Designing an antibody Fv against a Uma2 family endonuclease

This site on a Uma2 family endonuclease from Cyanophyceae mixes acidic side chains with aromatic and aliphatic patches. Covering a carboxylate strips away its water, so a binder has to offer polar partners in return while also fitting the greasy surface next door.

Target sequence: MKYWFYWRSYINSNQQGGKVYTEVPCRTYKQGRRPDVAYLTPELVTEFGDVPTLPQSFPLIAEIVSPTDLAEELFLKAQEYLQSGCEEVWLVFPESQLVFVITDNQVCGFKAGDVVSFSKVLLGFSVAVDELLG

Starting Fv: VH: QITLKESGPTLVKPTQTLTLTCTVSGFFVTFRYINWIRQPPGKALEWLGVIRLRRENIYNAAFMSRLTITKDNSKNQVVLTMNNMDPVDTATYYCARRTYSSGRYYFDYWGQGTLVTVSS VL: DIQMTQSPSSLSASVGDRVTITCKASQDISKYVAWYQQKPGKAPKLLIYDTYYRQTGVPDRFSGSGYGTDFTFTISSLQPEDIATYFCQQTISEPATFGQGTKLEIK

All structures and binding outcomes here are computational predictions, not measurements. Numbering is sequential along each chain and follows no antibody scheme.

In the starting model, heavy-chain CDR-H1 lays phenylalanines against target Tyr29, CDR-H2 meets the target helix carrying Glu43, Glu47 and Phe48, and CDR-H3 reaches target Glu43, Glu87 and Asp104. Light-chain residues cover target Asn105, Gln106 and Leu123. Each candidate is built on and compared with the incumbent, the best design so far.

Introduced together, glutamate in place of heavy-chain Thr30 and aspartate in place of heavy-chain Gly103 improve predicted affinity. Glu30 only grazes target Gln56, where threonine had no steady contact. Asp103 turns glycine's faint touch into packing against target Pro42 and Glu43 and a hydrogen bond to the Glu43 backbone. That may outweigh the nearby like charge and a lost bond between light-chain Thr56 and target Gln106. Both swaps enter the incumbent.

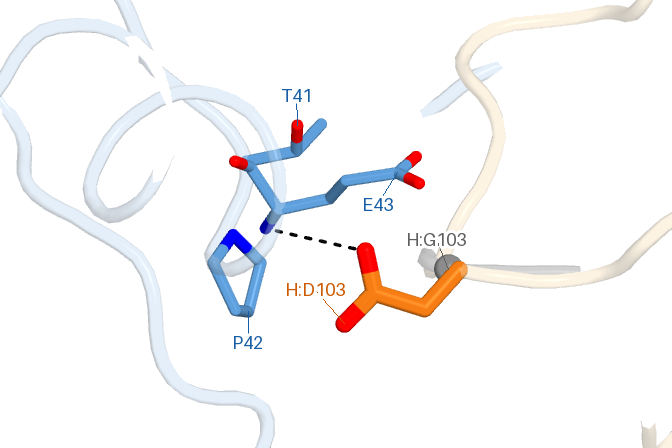
Aspartate in place of heavy-chain Gly103, old residue gray and new orange, with target Thr41, Pro42 and Glu43 in blue. The close-ups each come from a single predicted structure, whose polar contacts are dashed; a bond that most other predictions lack is treated as absent in the text.

With serine in place of heavy-chain Phe31 and asparagine in place of heavy-chain Leu53, the modelled interaction is severely undermined. Phe31 rested against target Tyr29, Gln56 and Ser84, and Leu53 against target Glu47 and Phe48. The candidate cannot be placed reliably, plausibly because both CDR-H1 and CDR-H2 lose hydrophobic surface.

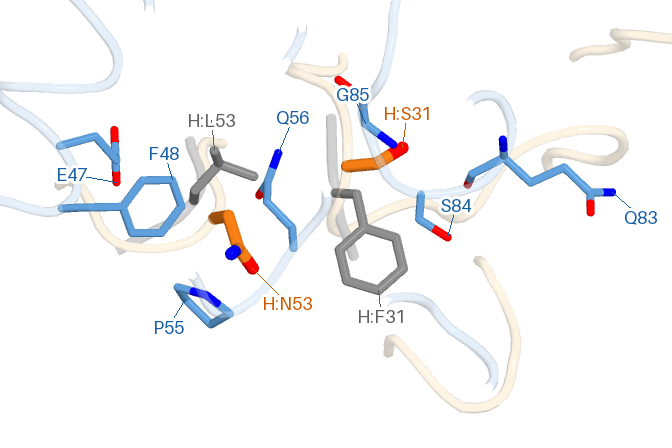
Serine and asparagine in place of heavy-chain Phe31 and Leu53, overlaid on the incumbent's pose near target Phe48 and Gln56.

Once glycine replaces heavy-chain Phe31 and tyrosine replaces heavy-chain Arg97, affinity is expected to be far lower. The CDR-H1 ring goes, along with the CDR-H3 charge that paired with target Asp104. No dependable pose emerges, and either loss could be responsible.

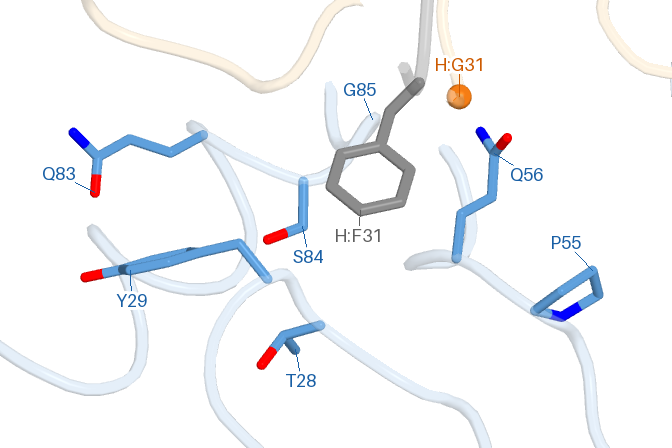
Glycine in place of heavy-chain Phe31, overlaid on the incumbent's pose near target Tyr29, Gln56 and Ser84.

Next come glycine in place of heavy-chain Arg54 and glutamate in place of light-chain Asp50. Predicted affinity worsens. Arg54 lay against target Phe48 and bonded through its backbone to target Glu47, which glycine merely brushes. Heavy-chain Arg55 also loses its salt bridge to target Glu43. Light-chain position 50 still meets target Leu123, so a loosened CDR-H2 is the likelier cause.

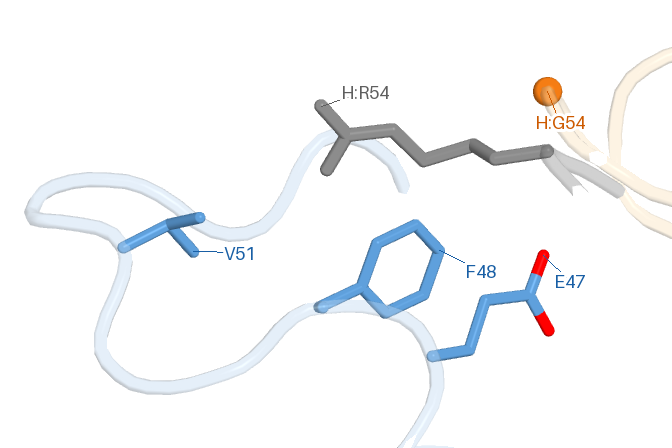
Glycine in place of heavy-chain Arg54, with target Glu47, Phe48 and Val51.

The computed effect of aspartate in place of heavy-chain Phe31 and histidine in place of heavy-chain Thr99 is a large reduction in binding. The Fv sits differently, with Asp31 against target Pro55 instead of the ring's former partners. His99 skims target Gln83, whereas threonine hydrogen-bonded to target Glu87. A small carboxylate is probably a poor substitute for aromatic packing.

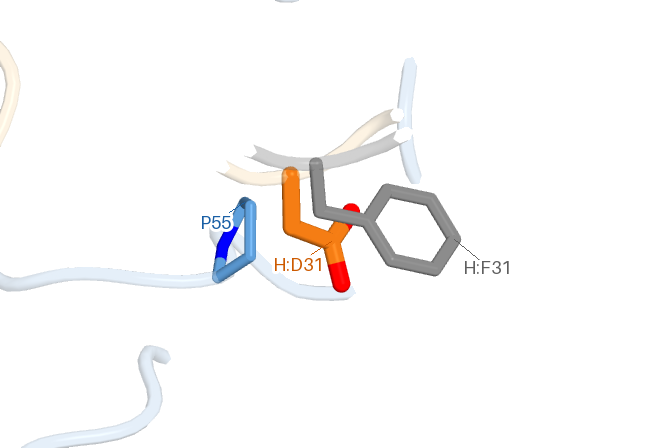
Aspartate in place of heavy-chain Phe31 beside target Pro55, with the old binder overlaid on the new pose.

For arginine in place of heavy-chain Ser102 and serine in place of heavy-chain Asp103, we'd expect weaker binding than the incumbent's. Ser102 hydrogen-bonded to target Gln16 and the Val121 backbone, and Asp103 to the target's Glu43 backbone. Their replacements make only glancing contacts, suggesting that this stretch of CDR-H3 gains more from well-placed hydrogen bonds than from positive charge.

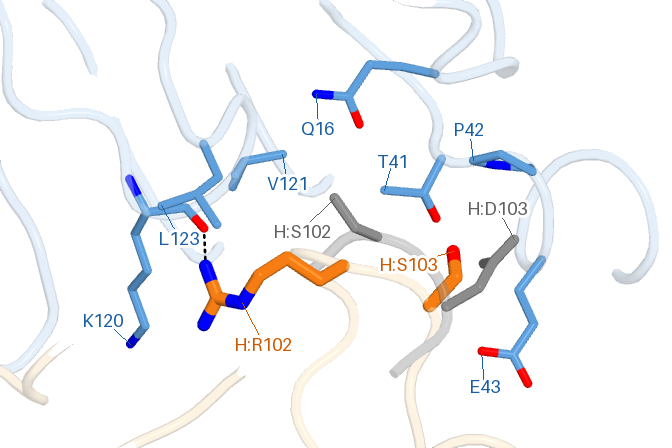
Arginine and serine in place of heavy-chain Ser102 and Asp103, with target Gln16, Glu43, Val121 and Leu123.

Introducing isoleucine in place of heavy-chain Tyr33 and lysine in place of heavy-chain Arg55 badly compromises predicted affinity. Tyr33 leaned on target Glu43 and hydrogen-bonded to Glu47, while Arg55 formed salt bridges with both. Isoleucine lacks the hydroxyl and lysine lacks arginine's broad bonding geometry, but without a trustworthy pose these explanations are tentative.

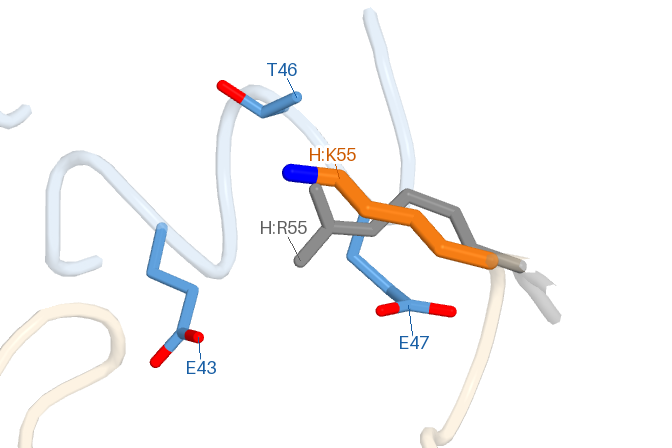
Lysine in place of heavy-chain Arg55, overlaid on the incumbent's pose near target Glu43 and Glu47.

With leucine in place of heavy-chain Tyr100 and glycine in place of heavy-chain Asp103, the modelled interaction is about as strong as before. Leucine gives up target Leu44 but keeps target Pro59, Gly85 and Glu87, including its backbone bond to Glu87. Gly103 bonds to target Glu43 through its own backbone. Such main-chain contacts may explain the tolerance. The incumbent stays.

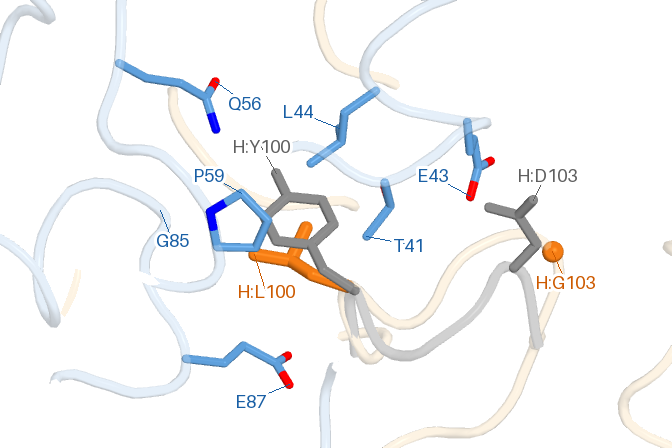
Leucine and glycine in place of heavy-chain Tyr100 and Asp103, with target Glu43, Leu44, Pro59 and Glu87.

Once tyrosine replaces heavy-chain Arg98 and serine replaces light-chain Tyr49, predicted affinity is essentially unchanged. Arg98's salt bridge to target Glu43 disappears, as do heavy-chain Asp103's contacts there, and the framework serine hardly reaches target Leu123. In possible compensation, heavy-chain Tyr33 and Tyr105 gain contacts with target Glu43, and heavy-chain Ser102 pairs backbones with target Val121. Neither swap is kept.

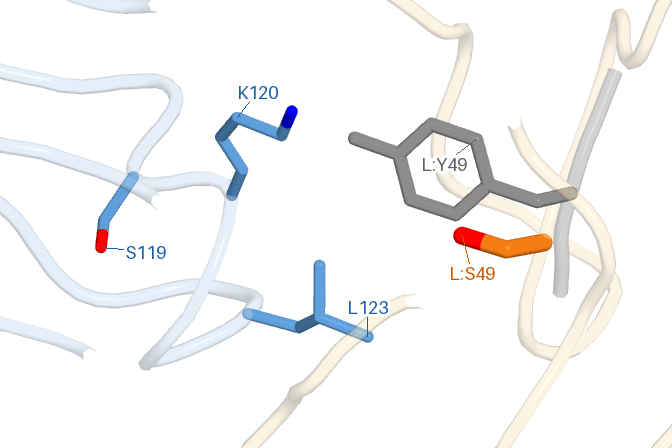
Serine in place of light-chain Tyr49, with target Ser119, Lys120 and Leu123.

Now take leucine in place of both heavy-chain Phe28 and heavy-chain Tyr109. Predicted affinity falls steeply. Phe28 nestled against target Tyr29 and Gln83, pairing backbones with the latter, and Tyr109 covered target Asp104. The candidate's placement is uncertain, but leucine may be unable to reproduce the flat face of one or both rings.

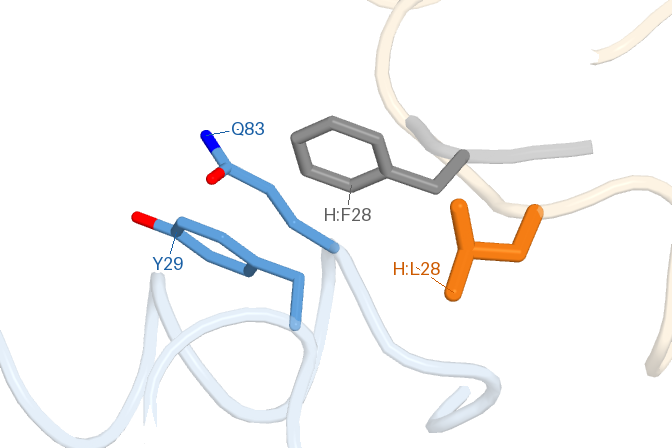
Leucine in place of heavy-chain Phe28, with target Tyr29 and Gln83.

The effect of serine in place of heavy-chain Thr99 and leucine in place of heavy-chain Tyr100 is a predicted improvement over the incumbent. Both positions actually lose contacts: Ser99 drops the hydrogen bond to target Glu87, and Leu100 leaves target Leu44 and Pro59 while holding Gly85 and Glu87. However, heavy-chain Ser101 now bonds to target Glu87 and rests on Val121, and heavy-chain Asp103 bonds to target Thr41. Smaller side chains may let CDR-H3 settle better. Both swaps carry forward into the new incumbent.

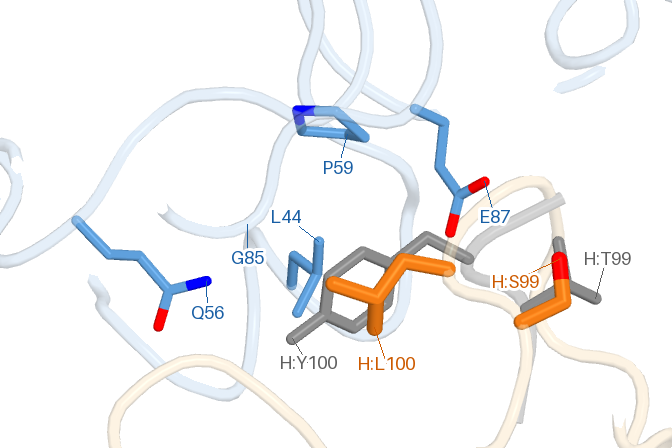
Serine and leucine in place of heavy-chain Thr99 and Tyr100, with target Leu44, Pro59, Gly85 and Glu87.

For tryptophan in place of heavy-chain Arg97 and valine in place of light-chain Thr56, we'd expect much weaker binding. Tryptophan forfeits the salt bridge to target Asp104 and finds no lasting partner. In CDR-L2, valine meets target Phe118 instead of Asn105 and Gln106. Heavy-chain Phe31 also loses contacts, so the disturbance seems to spread.

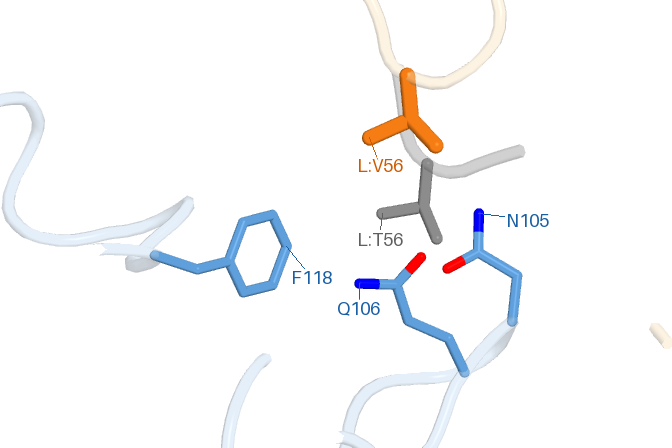
Valine in place of light-chain Thr56, with target Asn105, Gln106 and Phe118.

Introduced into the Fv, glutamate in place of heavy-chain Arg97 and serine in place of light-chain Asp50 greatly compromise computed affinity. The bridge to target Asp104 gives way to a carboxylate close to target Glu87. Light-chain position 50 only brushes target Leu123 before and after, which points to the charge reversal as the likelier cause.

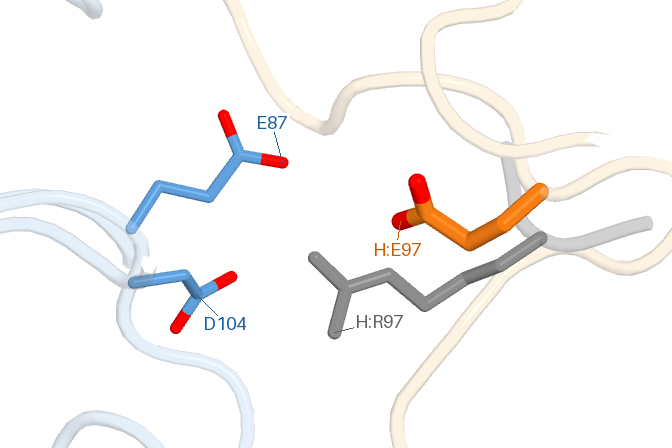
Glutamate in place of heavy-chain Arg97, with target Glu87 and Asp104.

With glutamate in place of heavy-chain Leu53 and lysine in place of heavy-chain Asp103, the predicted interaction is heavily undermined. Glu53 abandons leucine's contacts with target Glu47 and Phe48, perhaps repelled by the acidic helix. Lys103 makes a backbone bond to target Glu43 but no salt bridge, and the bond to target Thr41 is gone.

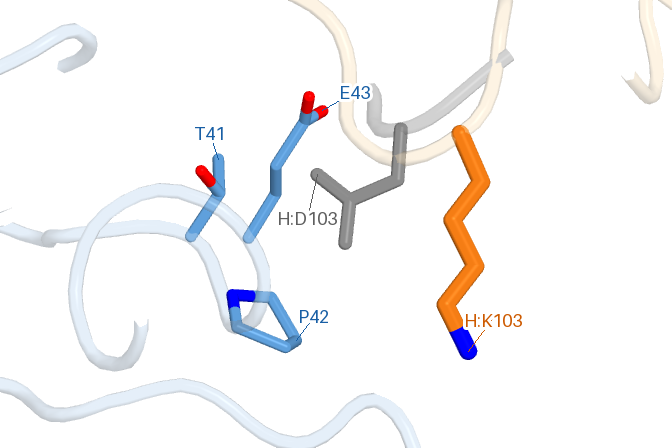
Lysine in place of heavy-chain Asp103, with target Thr41, Pro42 and Glu43.

Once tryptophan replaces heavy-chain Tyr33 and threonine replaces light-chain Tyr49, affinity is expected to stay about level. Trp33 keeps target Glu43 and trades the hydrogen bond to Glu47 for contact with Leu44, which heavy-chain Leu100 now reaches too. The added packing may offset that bond and Thr49's withdrawal from target Leu123. The incumbent stands.

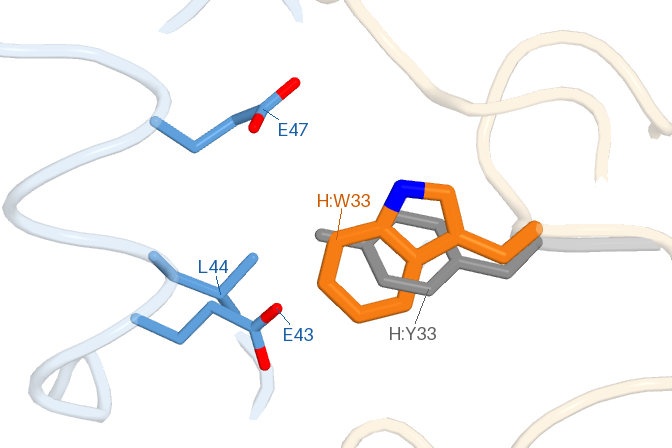
Tryptophan in place of heavy-chain Tyr33, with target Glu43, Leu44 and Glu47.

Consider asparagine in place of heavy-chain Arg55 and glutamate in place of light-chain Tyr49. Predicted affinity declines. Asn55 retains the packing and backbone bond at target Glu47 but cannot form salt bridges with it or Glu43. Glu49 still lies against target Leu123, so the lost charge pairing is a plausible cause, though adding an acid may also hurt.

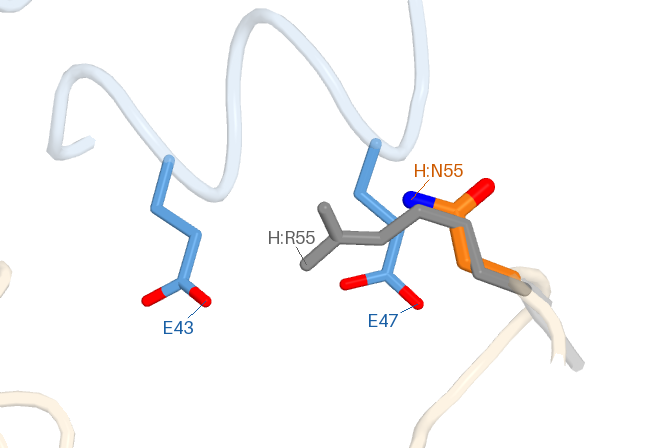
Asparagine in place of heavy-chain Arg55, with target Glu43 and Glu47.

The best design overall carries heavy-chain Glu30, Ser99, Leu100 and Asp103. It is predicted to bind far better than the starting Fv, with a confidently modelled interface.

Final Fv: VH: QITLKESGPTLVKPTQTLTLTCTVSGFFVEFRYINWIRQPPGKALEWLGVIRLRRENIYNAAFMSRLTITKDNSKNQVVLTMNNMDPVDTATYYCARRSLSSDRYYFDYWGQGTLVTVSS VL: DIQMTQSPSSLSASVGDRVTITCKASQDISKYVAWYQQKPGKAPKLLIYDTYYRQTGVPDRFSGSGYGTDFTFTISSLQPEDIATYFCQQTISEPATFGQGTKLEIK

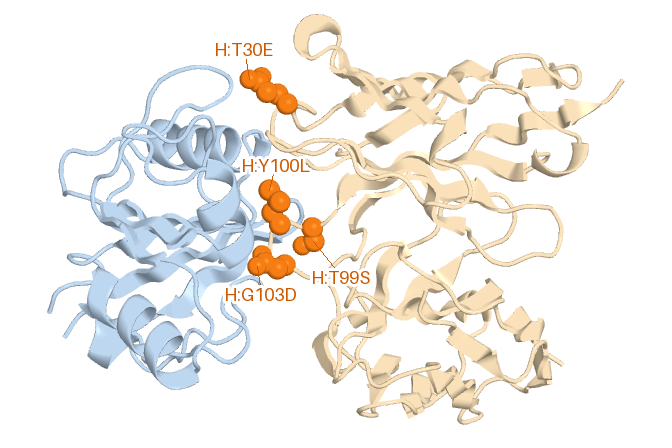
The final complex, target pale blue and binder pale orange, with side chains that differ from the start as orange spheres.

Since the swaps come in pairs, lessons about single positions are inferences. The predictions favor aromatic rings at heavy-chain 28 and 31 against the target's Tyr29 patch, and arginine at heavy-chain 97 opposite target Asp104. Every candidate that replaces one of these fares far worse. Along the target's acidic helix, they favor a hydrophobic residue at heavy-chain 53, arginines at 54 and 55, and an aromatic at 33, either tyrosine or tryptophan.

In CDR-H3, they favor heavy-chain Ser99 with Leu100, followed by short hydrogen-bonding side chains at 101 to 103. Heavy-chain Arg98 and light-chain Tyr49 look more negotiable. The changes to avoid are stripping the CDR-H1 rings, putting glycine at heavy-chain 54, and placing acids at heavy-chain 31, 53 or 97. Nor does positive charge help automatically on this acidic surface: candidates adding it at heavy-chain 102 or 103 lose predicted affinity, while an aspartate with suitable hydrogen-bond partners sits right beside a target glutamate in the best design.